# Side-chain changes in a nanobody designed against an SRPBCC family protein

The target was an SRPBCC family protein: MARNRRLILSSPSEVWSLLSDGHRYGEWVTGTQRILAADAHWPEVGARLEVRLGTGPLTIDDTCVVRICEPRRRLELEAKADPFGAARIAMNLIPWGENTLFVLDWHPLLGPGTRMHGFPVDYFVKLRNGMMLTKLARIAVREHGAEPAGRDAPEPPQGPSRALPG

The starting nanobody, numbered sequentially rather than by an antibody scheme, was: QVQLVESGGGLVQAGGSLRLSCAASGFFSSILLMNWFRRAPGKEREFVAAIMTGGDITFYTDSVQGRFTISRDHAKNTVSLQMNSLRPEDTAVYYCAAHLSLWLNYKLYWGQGTRVTVSA

All structures and effects on binding described here were predicted by computer, and none was measured.

## N105->F

The first mutant replaced N105, in the binder's CDR3 loop, with phenylalanine. The starting design could not be placed reliably on the target, so the partners of N105 were unknown. The change was predicted to be harmless but brought no gain, and the starting sequence remained the working design. The mutant's placement was also uncertain, leaving no contacts to interpret.

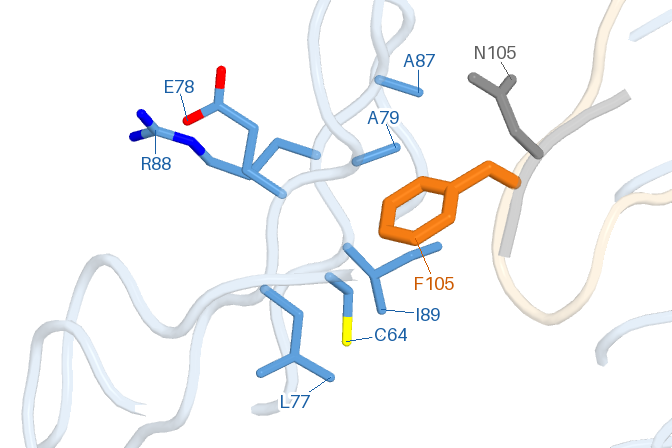
N105->F near target residues A79, A87 and I89, with the old side chain in gray, the new one in orange and the target's residues in blue. Only one of the repeated predictions is pictured each time, with dashes for its possible hydrogen bonds; the text goes by what most predictions agree on, which may be fewer bonds.

## L33->K

In the binder's CDR1, L33, whose partners were likewise unknown, became lysine. This mutant ranked worse, and leucine stayed. A positive charge may have been unwelcome at a hydrophobic position, but without a dependable model of the complex the cause remained open.

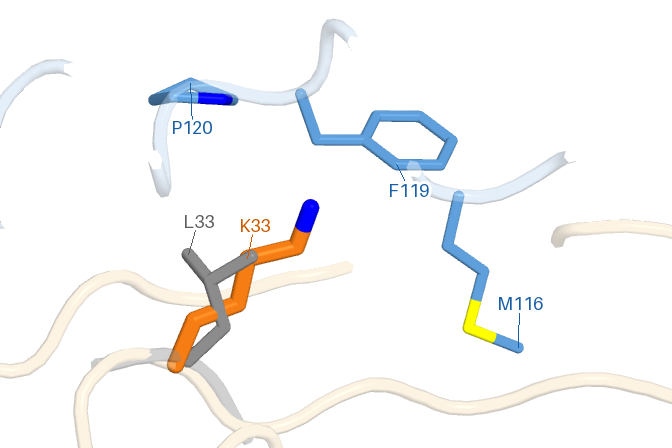
L33->K near target M116, F119 and P120, with the old binder superimposed on the new pose.

## H99->L

Leucine took the place of H99, a binder CDR3 residue with no contacts that could yet be assigned. The change was expected to help greatly, and it entered the working design.

The nanobody now had a defined position, in which L99 lightly brushed target V121. So small a contact hardly explained the gain. Possibly a nonpolar side chain let the binder settle against this hydrophobic surface where the more polar histidine had not.

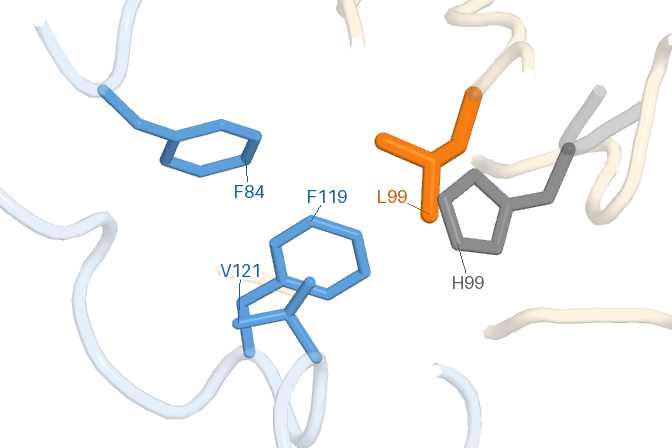
H99->L beside target F84, F119 and V121.

## Y106->H

The binder's Y106, in CDR3, was changed to histidine. The tyrosine had rested against the target's W106, V125 and R128 and formed hydrogen bonds with its R128 and N129. Histidine was predicted to be tolerated, ranking about the same, and the working design kept tyrosine.

H106 preserved the packing but lost the hydrogen bonds. This suggested that a flat ring mattered more here than the polar links.

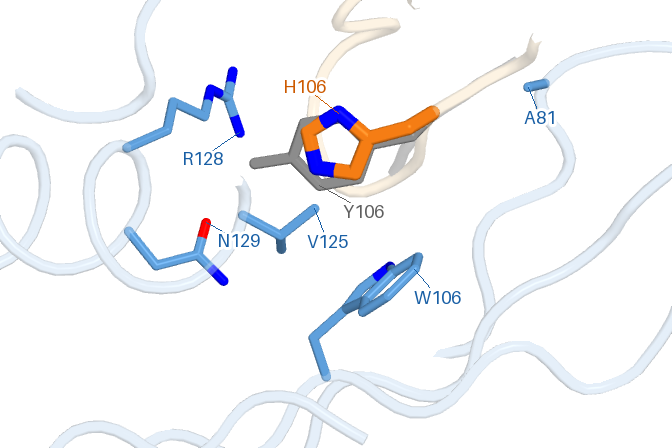
Binder Y106->H among the target's W106, V125, R128 and N129.

## L108->N

Further along CDR3, binder L108, which lay against target F119, became asparagine. The change was expected to hurt and was set aside.

N108 met target M116 instead. Binder framework residues F37, R45 and W110 gained contact with target H117, while binder L32, N35 and F47 parted from target F124, F119 and P120, respectively. A polar amide was probably a poor substitute for leucine beside an aromatic ring.

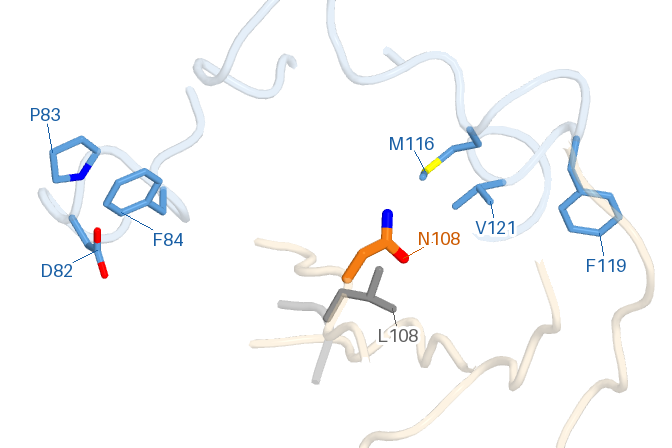
L108->N with target F84, M116, F119 and V121.

## K107->A

Alanine replaced binder K107, a CDR3 residue that had no consistent partner on the target. The ranking was essentially unchanged, so lysine remained.

A107 only grazed target F84. Elsewhere, binder E46 reached target H117, and binder F59 left target P120. The lysine's length and charge apparently contributed little.

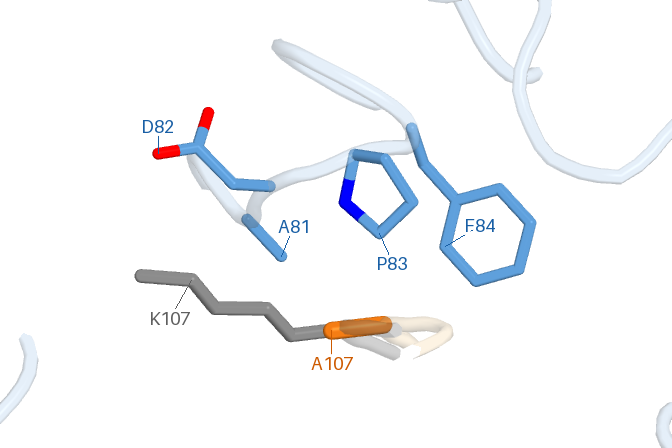
K107->A next to target A81, D82, P83 and F84.

## L99->G

Binder L99 in CDR3, lightly touching target V121, was changed to glycine. The mutant ranked far worse, and leucine was retained.

The binder shifted on the target, leaving G99 in marginal contact with target F124. Binder Y106 gained packing against target F119 and F124, but binder N35 left F119, and binder F47 lost a backbone hydrogen bond with target H117. Leucine's bulk may have supported the loop and the binder's orientation, whereas glycine left a gap and a more flexible backbone.

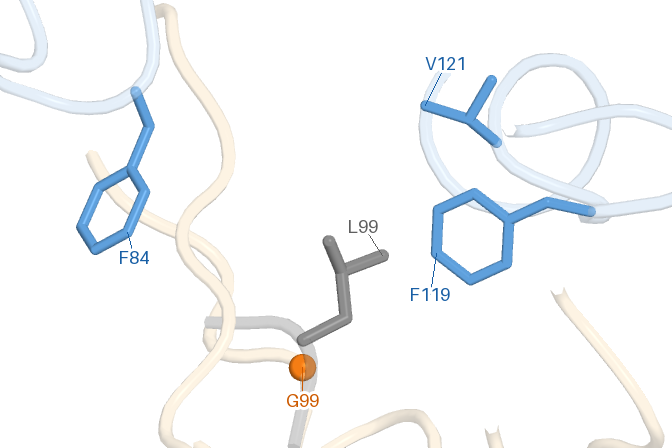
L99->G beside target F84, F119 and V121.

## S101->P

Proline was substituted for S101 in the binder's CDR3, where the serine had leaned on target R128. This change was predicted to be helpful and was carried forward with L99.

P101 still lay against R128. Binder F28 gained a backbone hydrogen bond with target T55, while binder W103 stopped packing against target T32. Because proline restricts backbone rotation, it may have held CDR3 in a suitable shape without needing a new partner.

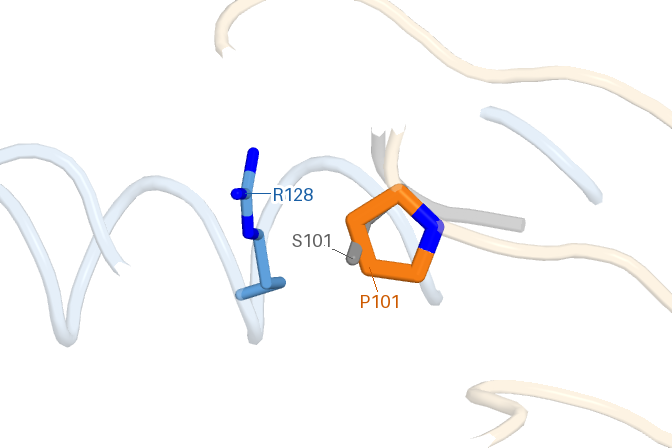
S101->P alongside target R128.

## W103->F

Binder W103, in the middle of CDR3, became phenylalanine. The tryptophan had occupied a largely hydrophobic pocket lined by target Y25, V29, L49, V51, L53 and C64. It had also formed a hydrogen bond with target T32 and, through its backbone, with target R128. The change was predicted to be highly advantageous, and the mutant became the working design.

F103 kept the same pocket partners and the bond to R128. It gave up the bond to T32 but added packing and a backbone hydrogen bond with target D62. In the binder's CDR1, I31 gained target F124 and M131, and L33 gained target P120, although F28 lost target T55 and L58. The smaller ring probably fitted the pocket more comfortably, allowing the neighboring loop to reseat.

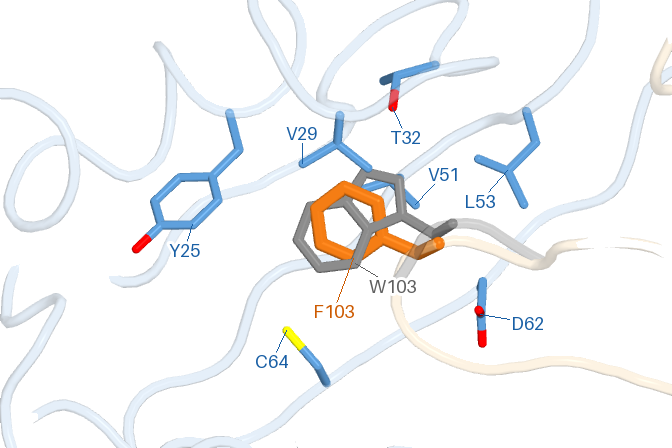
W103->F among target Y25, V29, T32, V51, L53, D62 and C64.

## N35->Y

At the end of the binder's CDR1, N35, which just reached target F119, was changed to tyrosine. The result ranked worse and was not kept.

Y35 pressed against target P120, and binder F59 picked up target F119. However, binder I31, F37 and F47 lost their respective contacts with target M131, F119 and G118. The large ring may have displaced neighbors that were already well seated.

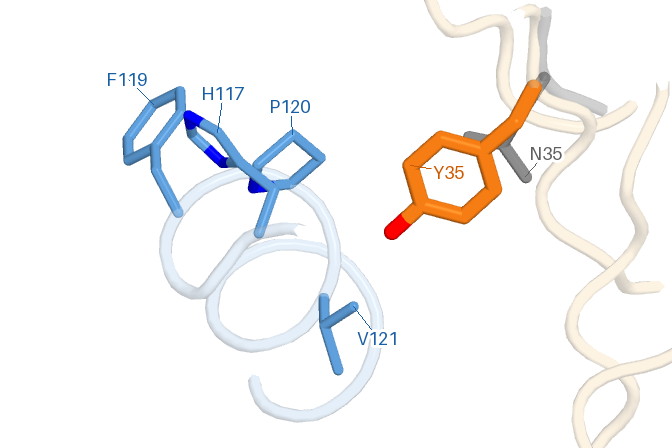
N35->Y near target H117, F119, P120 and V121.

## F28->T

Threonine replaced binder F28, a CDR1 residue whose ring lay on target T59 and I60. The change was predicted to be severely damaging, so phenylalanine stayed.

T28 touched target L58 and T59 but not I60. Binder I31 lost target F124 and M131, and binder L33 moved from target P120 to F119. The aromatic ring had plausibly anchored CDR1 in a way that a short, polar side chain could not.

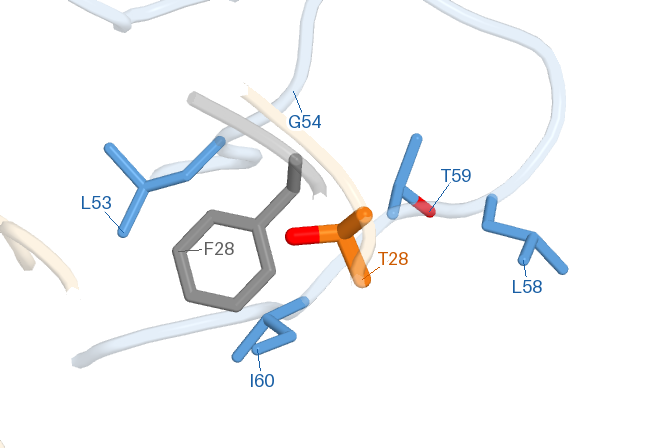
F28->T with target L53, G54, L58, T59 and I60.

## A50->M

In the binder's CDR2, A50, which sat against target P120, was changed to methionine. This was expected to hurt, and the working design kept alanine.

M50 still contacted P120, and binder F47 gained a backbone hydrogen bond with target H117. Yet binder L33 lost P120, while binder I31 and L99 separated from target M131 and V121, respectively. Alanine's small size probably allowed a close approach that methionine disturbed.

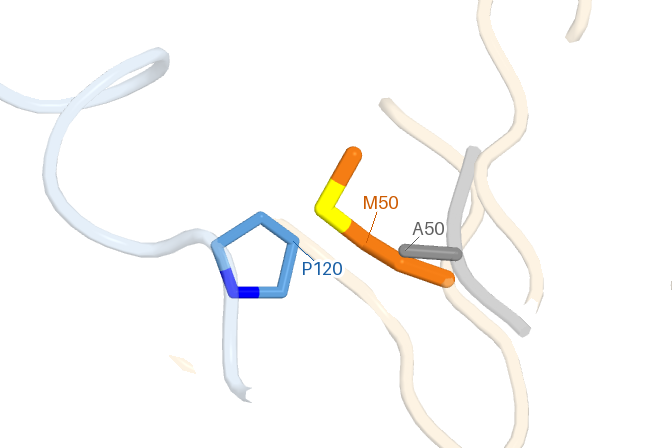
A50->M beside target P120.

## Y106->N

Binder Y106 in CDR3 was next replaced with asparagine. In the working design, the tyrosine nestled among the target's W106, F124, V125 and R128, with hydrogen bonds to R128 and N129. The mutant ranked far worse and was dropped.

N106 retained only the packing with V125 and the bond to R128. Binder I31 also lost target F124 and M131. Histidine had been tolerated without the hydrogen bonds, albeit in an earlier working design, so loss of the aromatic surface was the likeliest cause.

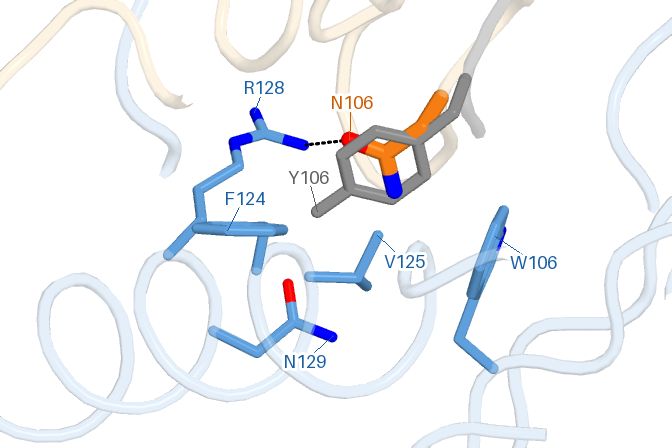
Binder Y106->N among the target's W106, F124, V125, R128 and N129.

## L99->W

Tryptophan was placed at binder position 99 in CDR3, where leucine by now packed against target V121 and F124. The change was predicted to be harmful and was not adopted.

W99 kept those partners and added target F119 and V125, but binder L108 lost its own contact with F119. The bulky ring may have crowded its neighbor. Taken with the results for histidine and glycine, this pointed to a preference for a medium-sized hydrophobic side chain.

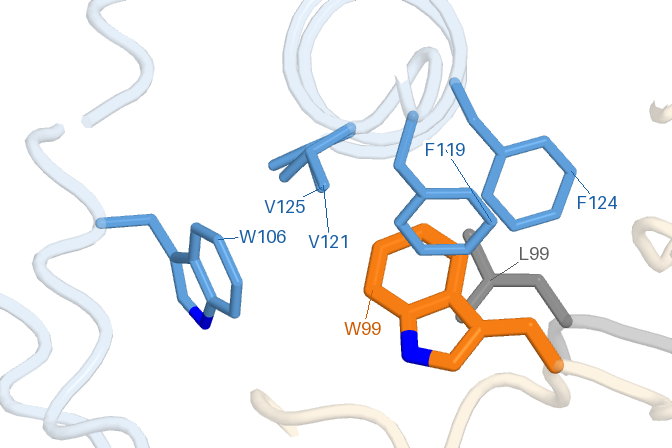
L99->W with target W106, F119, V121, F124 and V125.

## F59->I

Binder F59, a CDR2 residue resting on target P120 and Y123, became isoleucine. This mutant ranked worse, leaving the working design as it was.

I59 touched the same residues and target F124 as well. In the binder's CDR1, F28 regained target T55 and L58, but I31 lost target F124 and M131, and L33 lost target P120. A branched side chain in place of a flat ring may have altered how the binder sat, at a cost that outweighed the added contacts.

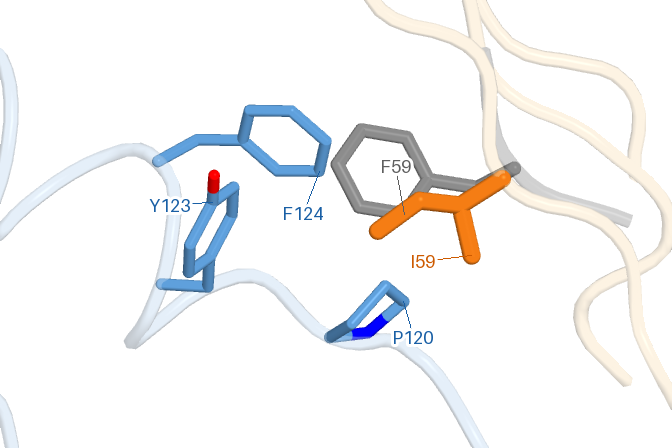
F59->I next to target P120, Y123 and F124.

## H99->L, S101->P and W103->F together

The best design in the series combined these three CDR3 changes. It ranked far better than the start, and its interface was predicted with confidence.

Its sequence was: QVQLVESGGGLVQAGGSLRLSCAASGFFSSILLMNWFRRAPGKEREFVAAIMTGGDITFYTDSVQGRFTISRDHAKNTVSLQMNSLRPEDTAVYYCAALLPLFLNYKLYWGQGTRVTVSA

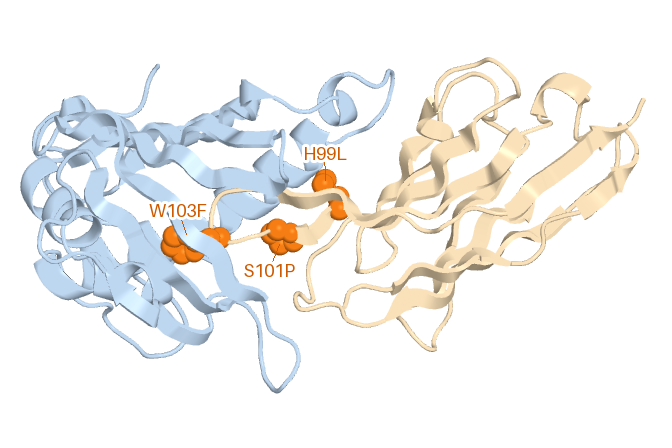
The final complex, with the target in pale blue, the binder in pale orange and the side chains from H99->L, S101->P and W103->F as orange spheres.

The predictions favored a mostly hydrophobic interface centered on the binder's CDR3. Position 103 suited phenylalanine better than tryptophan in the pocket around target Y25, V51 and L53, with backbone hydrogen bonds to target D62 and R128. Binder position 99 called for a medium-sized nonpolar residue beside target V121 and F124. Proline was preferred to serine at binder position 101, and position 106 needed a ring, either tyrosine or histidine, against target W106, V125 and R128.

Around this core, the predictions favored aromatic binder residues at 28, against target T59 and I60, and at 59, against target P120 and Y123. Near target F119 and P120, they favored leucines at binder positions 33 and 108 and small side chains at 35 and 50. The binder changes to avoid were lysine at 33, a polar amide at 108, glycine or histidine at 99, loss of the rings at 28, 59 or 106, and extra bulk at 35, 50 or 99, even where that bulk reached more of the target.